# Variants of a minibinder against a putative PIN family toxin

The starting design was a 76-residue minibinder that lay with two helices against a putative PIN family toxin from a toxin-antitoxin system of Bacteroidota.

Target sequence: MSNAYVLDTNTVISALFWPDSLPAKACHKAQTGKPVISQAIVEEWRRVIHRPKFDKLMPLDQRSDRLETFIDQCTLITVNQVIRVCRDPKDDMFLSLAKEANATLIVSGDKDLLTLHPFDGIPIITARVFLDMR

Starting design: NNAGKSLYLKFADLFIFMLDYAEELGIGKDDKAVQRDLKKEFDKIFDEYWDNEDFDEDEVKERLKKAVKRVAKKHQ

Along the binder's first helix, Leu9, Ala12, Phe15 and Ile16 covered a largely hydrophobic patch formed by target Ile13, Trp18, Phe54 and Leu57. Beside them, binder Asp13 and Asp20 made salt bridges with target Lys53 and Lys56, respectively. From the second helix, Phe42 and Phe46 also met target Trp18, while Trp50 rested among target Asn10, Thr11, Ser14, Leu22 and Pro23. In the binder loop that followed, Asp51 reached target Thr126 and Ala127.

All structures and effects on binding described here were predicted by computation, not measured.

## Asparagine in place of Asp51

The first variant put asparagine in place of Asp51, and computed binding stayed about level with the start. The aspartate had touched target Thr126 and hydrogen-bonded to the backbone of Ala127, whereas the neutral asparagine only grazed target Gly109, Thr126 and Arg128. Binder Phe15 also lost contact with target Trp18. These interactions apparently mattered little in this pose, and the starting design was kept.

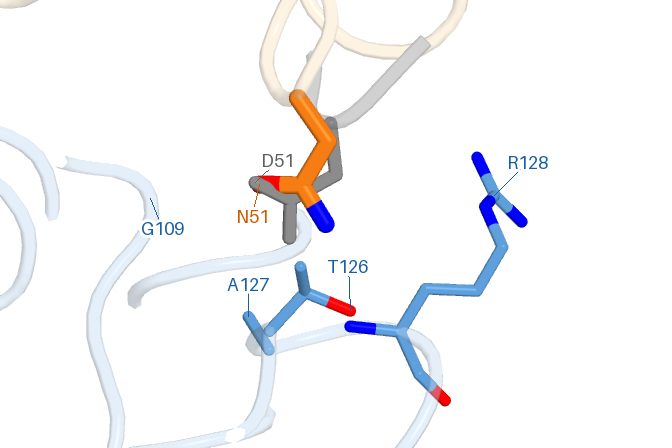
Asparagine in place of Asp51, with the old side chain in gray, the new one in orange, and target Gly109, Thr126, Ala127 and Arg128 in blue. In every panel, a dashed line is a polar contact in that particular model; the text follows the consensus of the predictions, so the two can differ.

## Valine in place of Ala12, tyrosine in place of Phe42

Valine in place of Ala12, together with tyrosine in place of Phe42, was predicted to be tolerated, with no real gain. The valine kept alanine's contact with target Phe54 but exchanged Trp18 for Lys53 and Leu57. The tyrosine lay against target Trp18, as the phenylalanine had, and binder Asp51 gained a salt bridge with target Arg128. Neither substitution was carried forward.

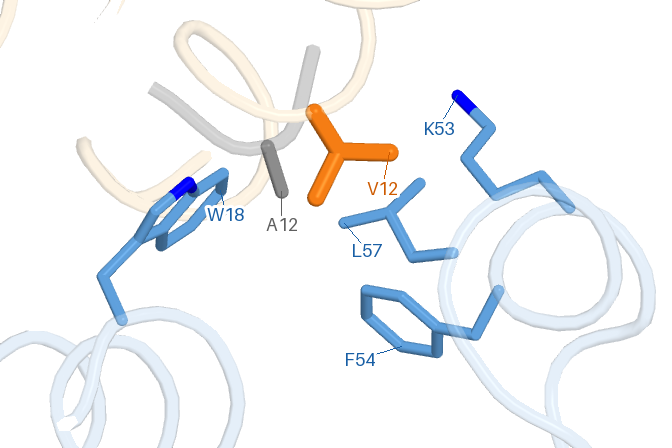
Valine in place of Ala12, shown with target Trp18, Lys53, Phe54 and Leu57.

## Leucine in place of Asp13, serine in place of Asp51

With leucine in place of Asp13 and serine in place of Asp51, the design was predicted to bind more weakly and was set aside. The complex could not be modelled with confidence, so the new contacts were unknown. The aspartates had supplied a salt bridge to target Lys53 and a hydrogen bond to the backbone of target Ala127. Since asparagine had been tolerated at position 51, removing Asp13 was the likelier cause, though the substitutions were not tested separately.

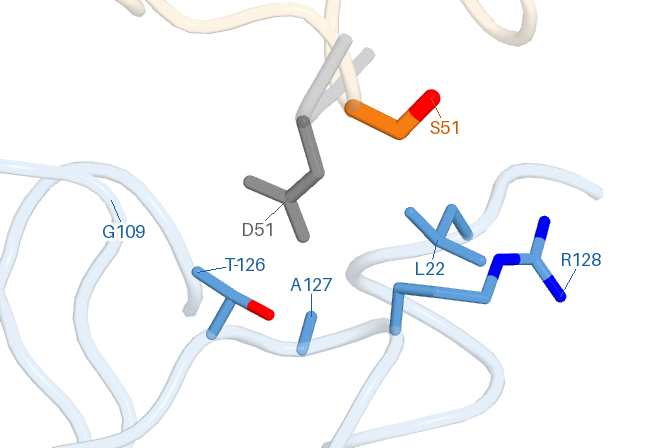
Serine in place of Asp51, shown with target Leu22, Gly109, Thr126, Ala127 and Arg128.

## Aspartate in place of Leu9

Computed binding went up sharply with aspartate in place of Leu9. The leucine had rested against target Ile13 and Phe54, while the aspartate formed salt bridges with target Arg51 and Lys53. This position was evidently within reach of both the hydrophobic patch and its basic rim, and pairing with the charges seemed to be worth more than the lost packing.

Contacts changed elsewhere too. Binder Asp47 met target Ser21, and binder Asp51 left target Thr126 and Ala127 for a salt bridge with Arg128. Less favorably, binder Phe15 lost target Trp18, and binder Glu53 came near the like charge of target Asp110. This variant became the best design so far.

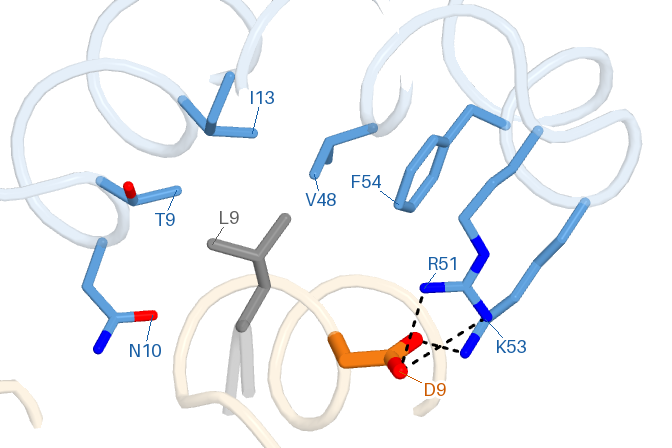
Aspartate in place of Leu9, with target residues including Ile13, Arg51, Lys53 and Phe54.

## Tryptophan in place of Asp51

Tryptophan in place of Asp51 was predicted to be damaging and was not kept. In the best design so far, the aspartate paired with target Arg128, which the uncharged indole only brushed. Binder Asp47 also lost a backbone hydrogen bond to that arginine, and binder Trp50 lost contact with target Asn10. The bulky ring probably cost a useful salt bridge and unsettled its neighbors as well.

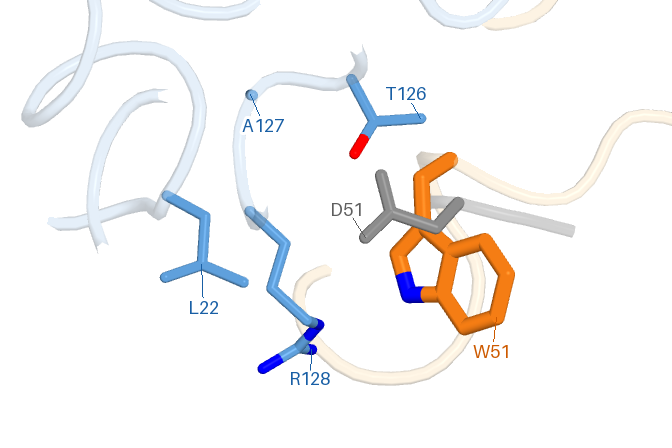
Tryptophan in place of Asp51, shown with target Leu22, Thr126, Ala127 and Arg128.

## Methionine in place of Ala12, tryptophan in place of Asp13

A variant with methionine in place of Ala12 and tryptophan in place of Asp13 was predicted to bind far more weakly. The methionine kept alanine's contacts with target Phe54 and Leu57 and added Lys53. The tryptophan gave up the salt bridge to target Lys53 and found no stable partner, and a new hydrogen bond from binder Tyr8 to target Arg51 did not compensate. Loss of Asp13 was again a plausible cause, although crowding by methionine could not be excluded. Both substitutions were dropped.

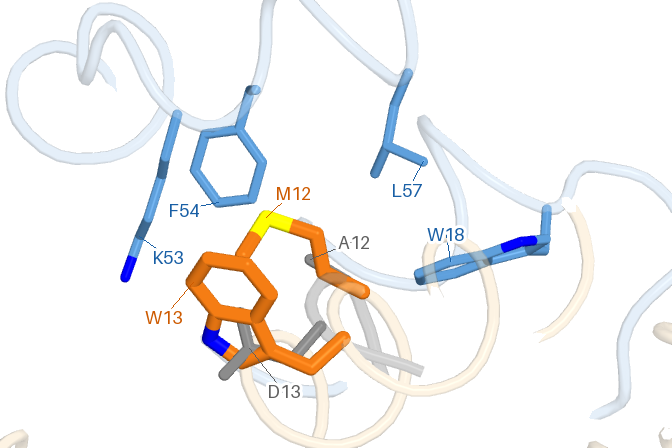
Methionine in place of Ala12 and tryptophan in place of Asp13, shown with target Trp18, Lys53, Phe54 and Leu57.

## Arginine in place of Phe15, aspartate in place of Leu19

Arginine in place of Phe15 and aspartate in place of Leu19 were together predicted to be advantageous. The contacts did not explain why. The arginine lay against target Leu57, as the phenylalanine had, and the aspartate made no lasting contact where the leucine had skimmed target Lys56. Binder Ala12 lost its contact with target Leu57. Both substitutions entered the best design so far, with the contribution of each unresolved.

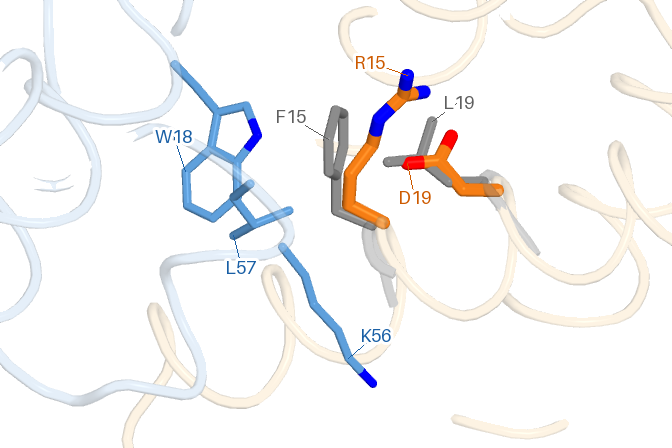
Arginine in place of Phe15 and aspartate in place of Leu19, shown with target Trp18, Lys56 and Leu57.

## Valine in place of Arg15, tyrosine in place of Asp51

Computed binding went down with valine in place of Arg15 and tyrosine in place of Asp51. The valine touched target Trp18 instead of Leu57. The tyrosine lay against target Leu22 and Arg128 but could not preserve the salt bridge. Nearby, binder Asp47 lost its packing with target Ser21 and Leu22, and binder Trp50 traded target Asn10 for Ala127 and a hydrogen bond to Ser14. The result echoed that of tryptophan at position 51, although the valine may have contributed. Neither substitution was retained.

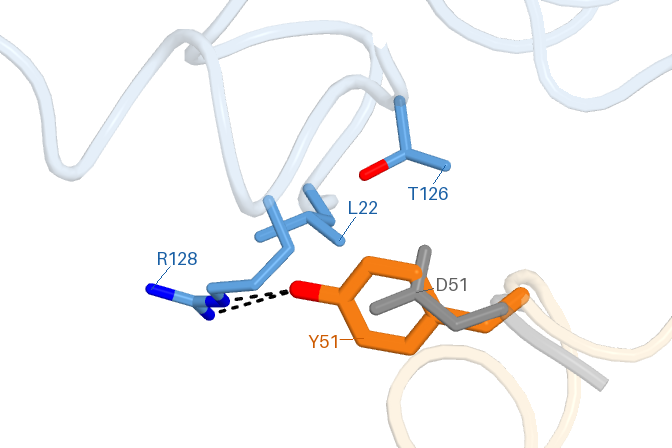
Tyrosine in place of Asp51, shown with target Leu22, Thr126 and Arg128.

## Phenylalanine in place of Asn1

Phenylalanine in place of Asn1 left computed binding essentially unchanged. Neither residue held a contact with the target from this end of the binder, so the ring presumably had nothing to add. Asn1 stayed.

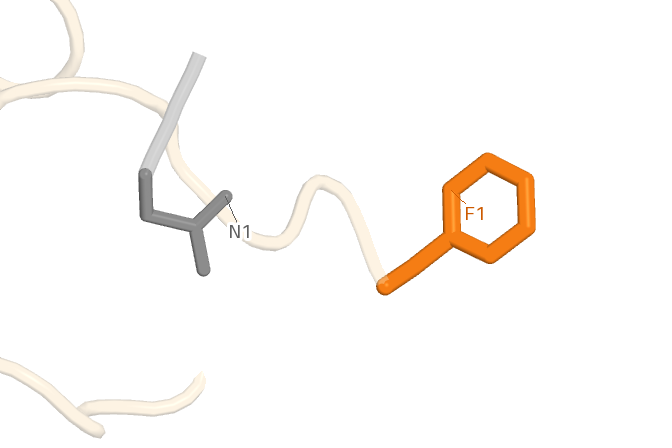
Phenylalanine in place of Asn1, with the old binder laid onto the new pose and no target residue near enough to draw.

## Leucine in place of Asp19, isoleucine in place of Asp43, valine in place of Phe46

The combination of leucine in place of Asp19, isoleucine in place of Asp43 and valine in place of Phe46 was predicted to be tolerated, but no better. Binder Asp43 had sat near the like charge of target Asp20, and the isoleucine instead packed against target Trp18, Asp20 and Ser21. The valine, however, lost phenylalanine's hold on target Trp18, Ser21 and Pro23, and the leucine scarcely reached target Lys56 and Leu57. Binder Lys39 also lost its salt bridge with target Asp20, and binder Leu7 and Trp50 lost interactions with target Asn10. Gains and losses may have cancelled, and the best design so far stood.

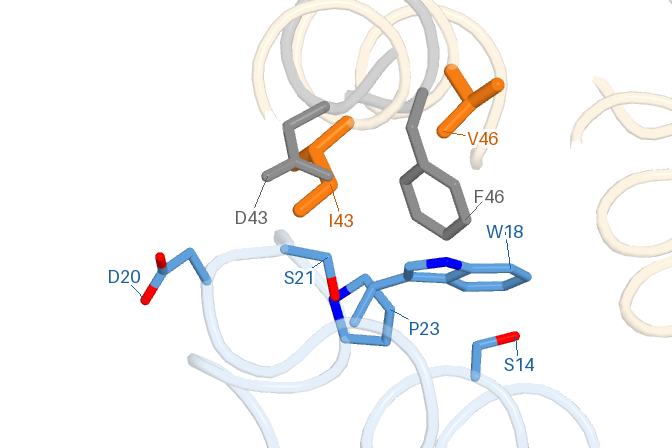
Isoleucine in place of Asp43 and valine in place of Phe46, shown with target Ser14, Trp18, Asp20, Ser21 and Pro23.

## Leucine in place of Tyr8

With leucine in place of Tyr8, the design was predicted to bind about as tightly as before. The leucine kept contact with target Asn10, Ile13 and Phe54 and exchanged Val48 for Trp18, while binder Leu7 lost its backbone hydrogen bond to target Asn10. A sizeable aliphatic side chain seemed able to cover this patch about as well as the ring. Tyr8 was retained.

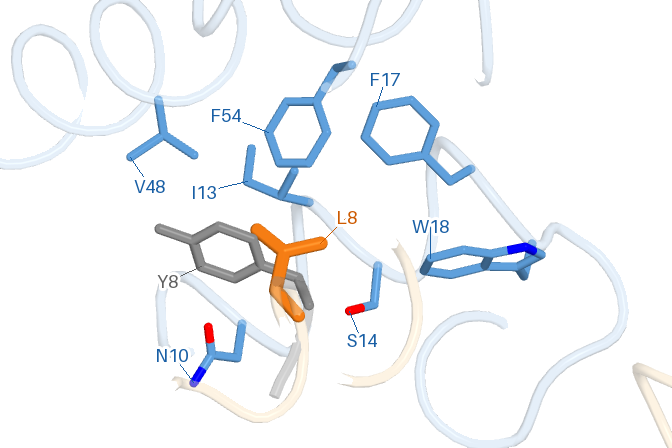
Leucine in place of Tyr8, with target residues including Asn10, Ile13, Trp18, Val48 and Phe54.

## Arginine in place of Lys10, isoleucine in place of Asp43, valine in place of Phe46

A variant carrying arginine in place of Lys10, isoleucine in place of Asp43 and valine in place of Phe46 was predicted to bind more tightly. The isoleucine again replaced a likely repulsion from target Asp20 with packing against Asp20 and Ser21. This time the valine stayed in touch with target Trp18 and Pro23. Binder Arg15 gained contact with target Trp18 as binder Phe11 lost it, and the salt bridge from binder Lys39 disappeared again.

Neither lysine nor arginine at position 10 engaged the target steadily. The advantage over the earlier variant with Ile43 and Val46 could have come from an indirect effect of Arg10, from keeping Asp19, or both. All three substitutions joined the best design so far.

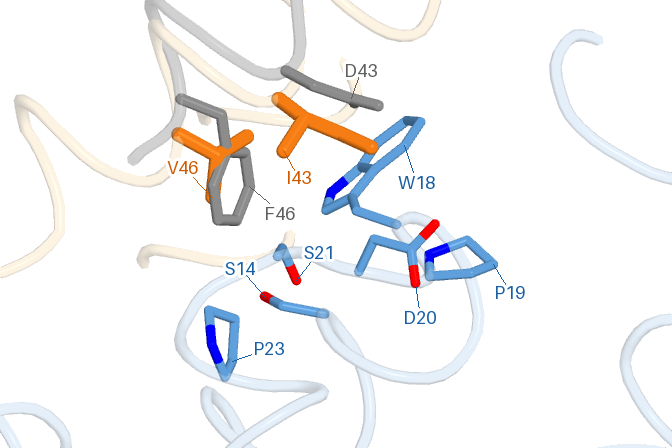
Valine in place of Phe46 and isoleucine in place of Asp43, with target residues including Trp18, Asp20, Ser21 and Pro23.

## Isoleucine in place of Arg15, serine in place of Trp50

Isoleucine in place of Arg15 with serine in place of Trp50 was predicted to be severely damaging. The tryptophan had spanned target Asn10, Thr11, Ser14, Leu22 and Pro23, of which the small serine reached only Pro23. The isoleucine kept target Leu57 but lost Trp18. The binder shifted on the target, and its Glu53 and Asp54 both parted from target Lys111. Removal of the indole was the likeliest cause, though this variant did not isolate it, and both substitutions were discarded.

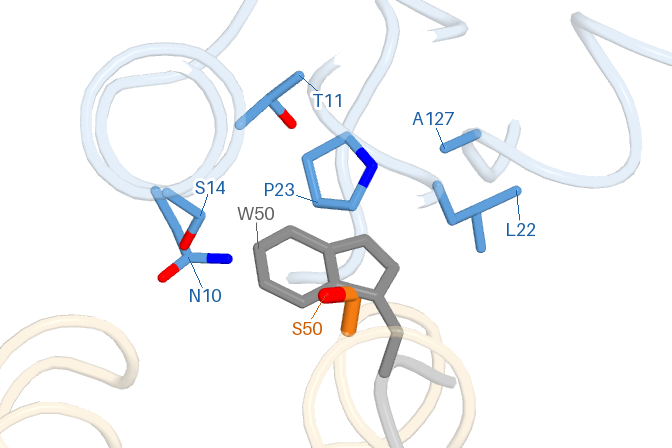
Serine in place of Trp50, shown with target Asn10, Thr11, Ser14, Leu22, Pro23 and Ala127.

## Tyrosine in place of Trp50

Computed binding went down when tyrosine stood in place of Trp50. The tyrosine preserved most of the packing and added hydrogen bonds to the backbone of target Asn10 and Thr11. It no longer packed against Thr11, however, and binder Val46 came away from target Trp18 and Pro23. The broader indole appeared to fit this site in a way that extra hydrogen bonds could not replace, and Trp50 stayed.

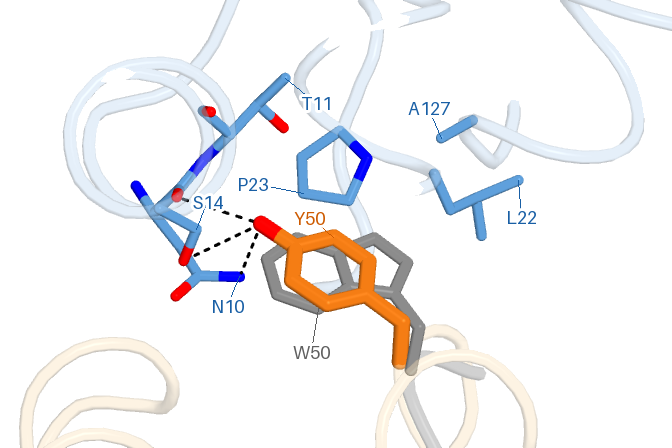
Tyrosine in place of Trp50, shown with target Asn10, Thr11, Ser14, Leu22, Pro23 and Ala127.

## Glutamine in place of Ser6, asparagine in place of Tyr8

Glutamine in place of Ser6 and asparagine in place of Tyr8 gave a design predicted to bind more weakly. Position 6 merely exchanged a glancing contact with target Asn10 for one with Arg51. The asparagine kept tyrosine's hydrogen bonds to target Asn10 and Arg51 and still touched Ile13, but lost its packing against Thr9, Asn10, Val48 and Phe54. Given that leucine had been tolerated here, lost hydrophobic bulk was the more plausible explanation. The pair was not carried forward.

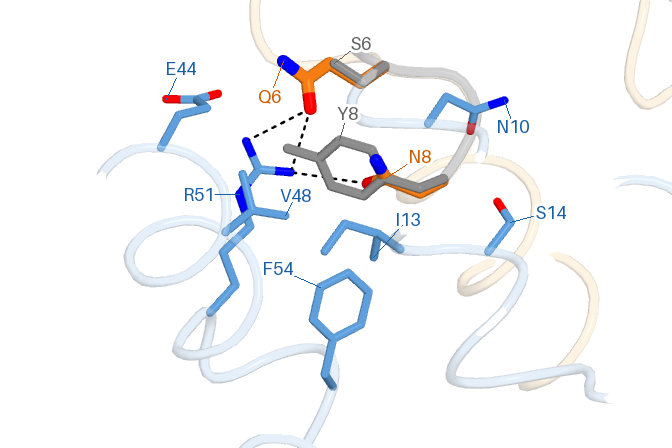
Asparagine in place of Tyr8 and glutamine in place of Ser6, with target residues including Asn10, Ile13, Val48, Arg51 and Phe54.

## Aspartate in place of Phe42

Aspartate in place of Phe42 was predicted to be tolerated. Like the phenylalanine, it touched target Trp18, and it also formed a hydrogen bond to that residue, which may have offset the missing ring. Among other small changes, binder Phe11 regained target Trp18 while binder Arg15 lost it. With no clear gain, Phe42 was kept.

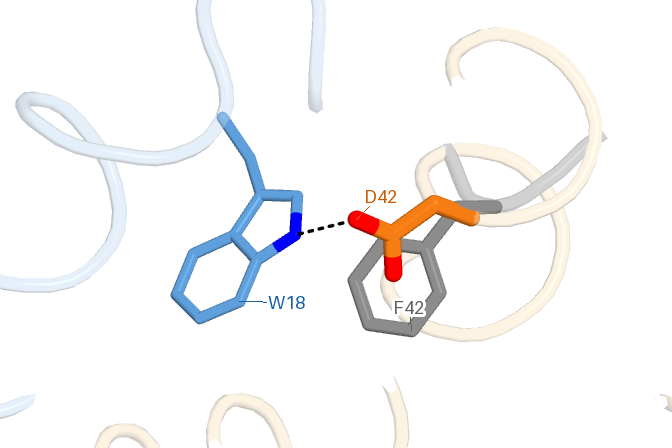
Aspartate in place of Phe42, shown with target Trp18.

## The final design and what the predictions favored

The best design overall carried aspartate in place of Leu9, arginine in place of Lys10, arginine in place of Phe15, aspartate in place of Leu19, isoleucine in place of Asp43 and valine in place of Phe46. It was predicted to bind far more tightly than the start, with a confidently modelled interface.

Final design: NNAGKSLYDRFADLRIFMDDYAEELGIGKDDKAVQRDLKKEFIKIVDEYWDNEDFDEDEVKERLKKAVKRVAKKHQ

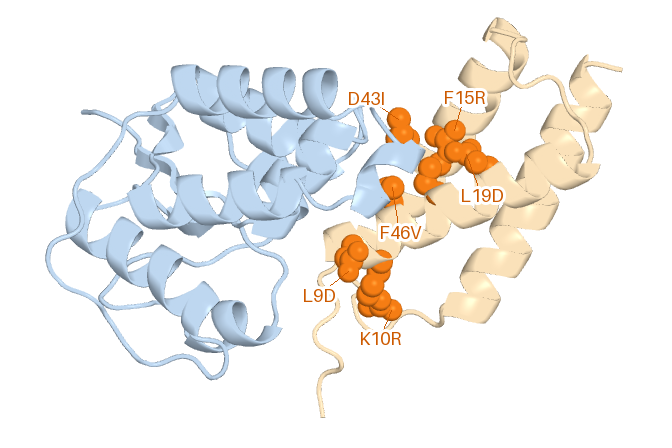
The whole final complex, with the target in pale blue, the binder in pale orange and the side chains that differ from the start as orange spheres.

The predictions favored acidic side chains facing the target's basic residues. Aspartate at binder position 9 gave the largest gain, and in the final design both Asp9 and Asp13 paired with target Lys53. In the binder's loop, Asp51 and Asp54 paired with target Arg128 and Lys111, respectively.

They also favored tryptophan at position 50, lying between target Asn10 and Pro23, and a large hydrophobic residue, tyrosine or leucine, at position 8 over target Ile13 and Phe54. Binder Ile43, which removed an acid beside target Asp20, was favored only in combination, as were Arg10, Arg15, Asp19 and Val46. Positions 1 and 42 appeared permissive.

The predictions argued against shrinking Trp50 or putting a bulky aromatic residue at position 51. On the less direct evidence of paired substitutions, they also argued against a small polar side chain at position 8 and a hydrophobic one in place of Asp13.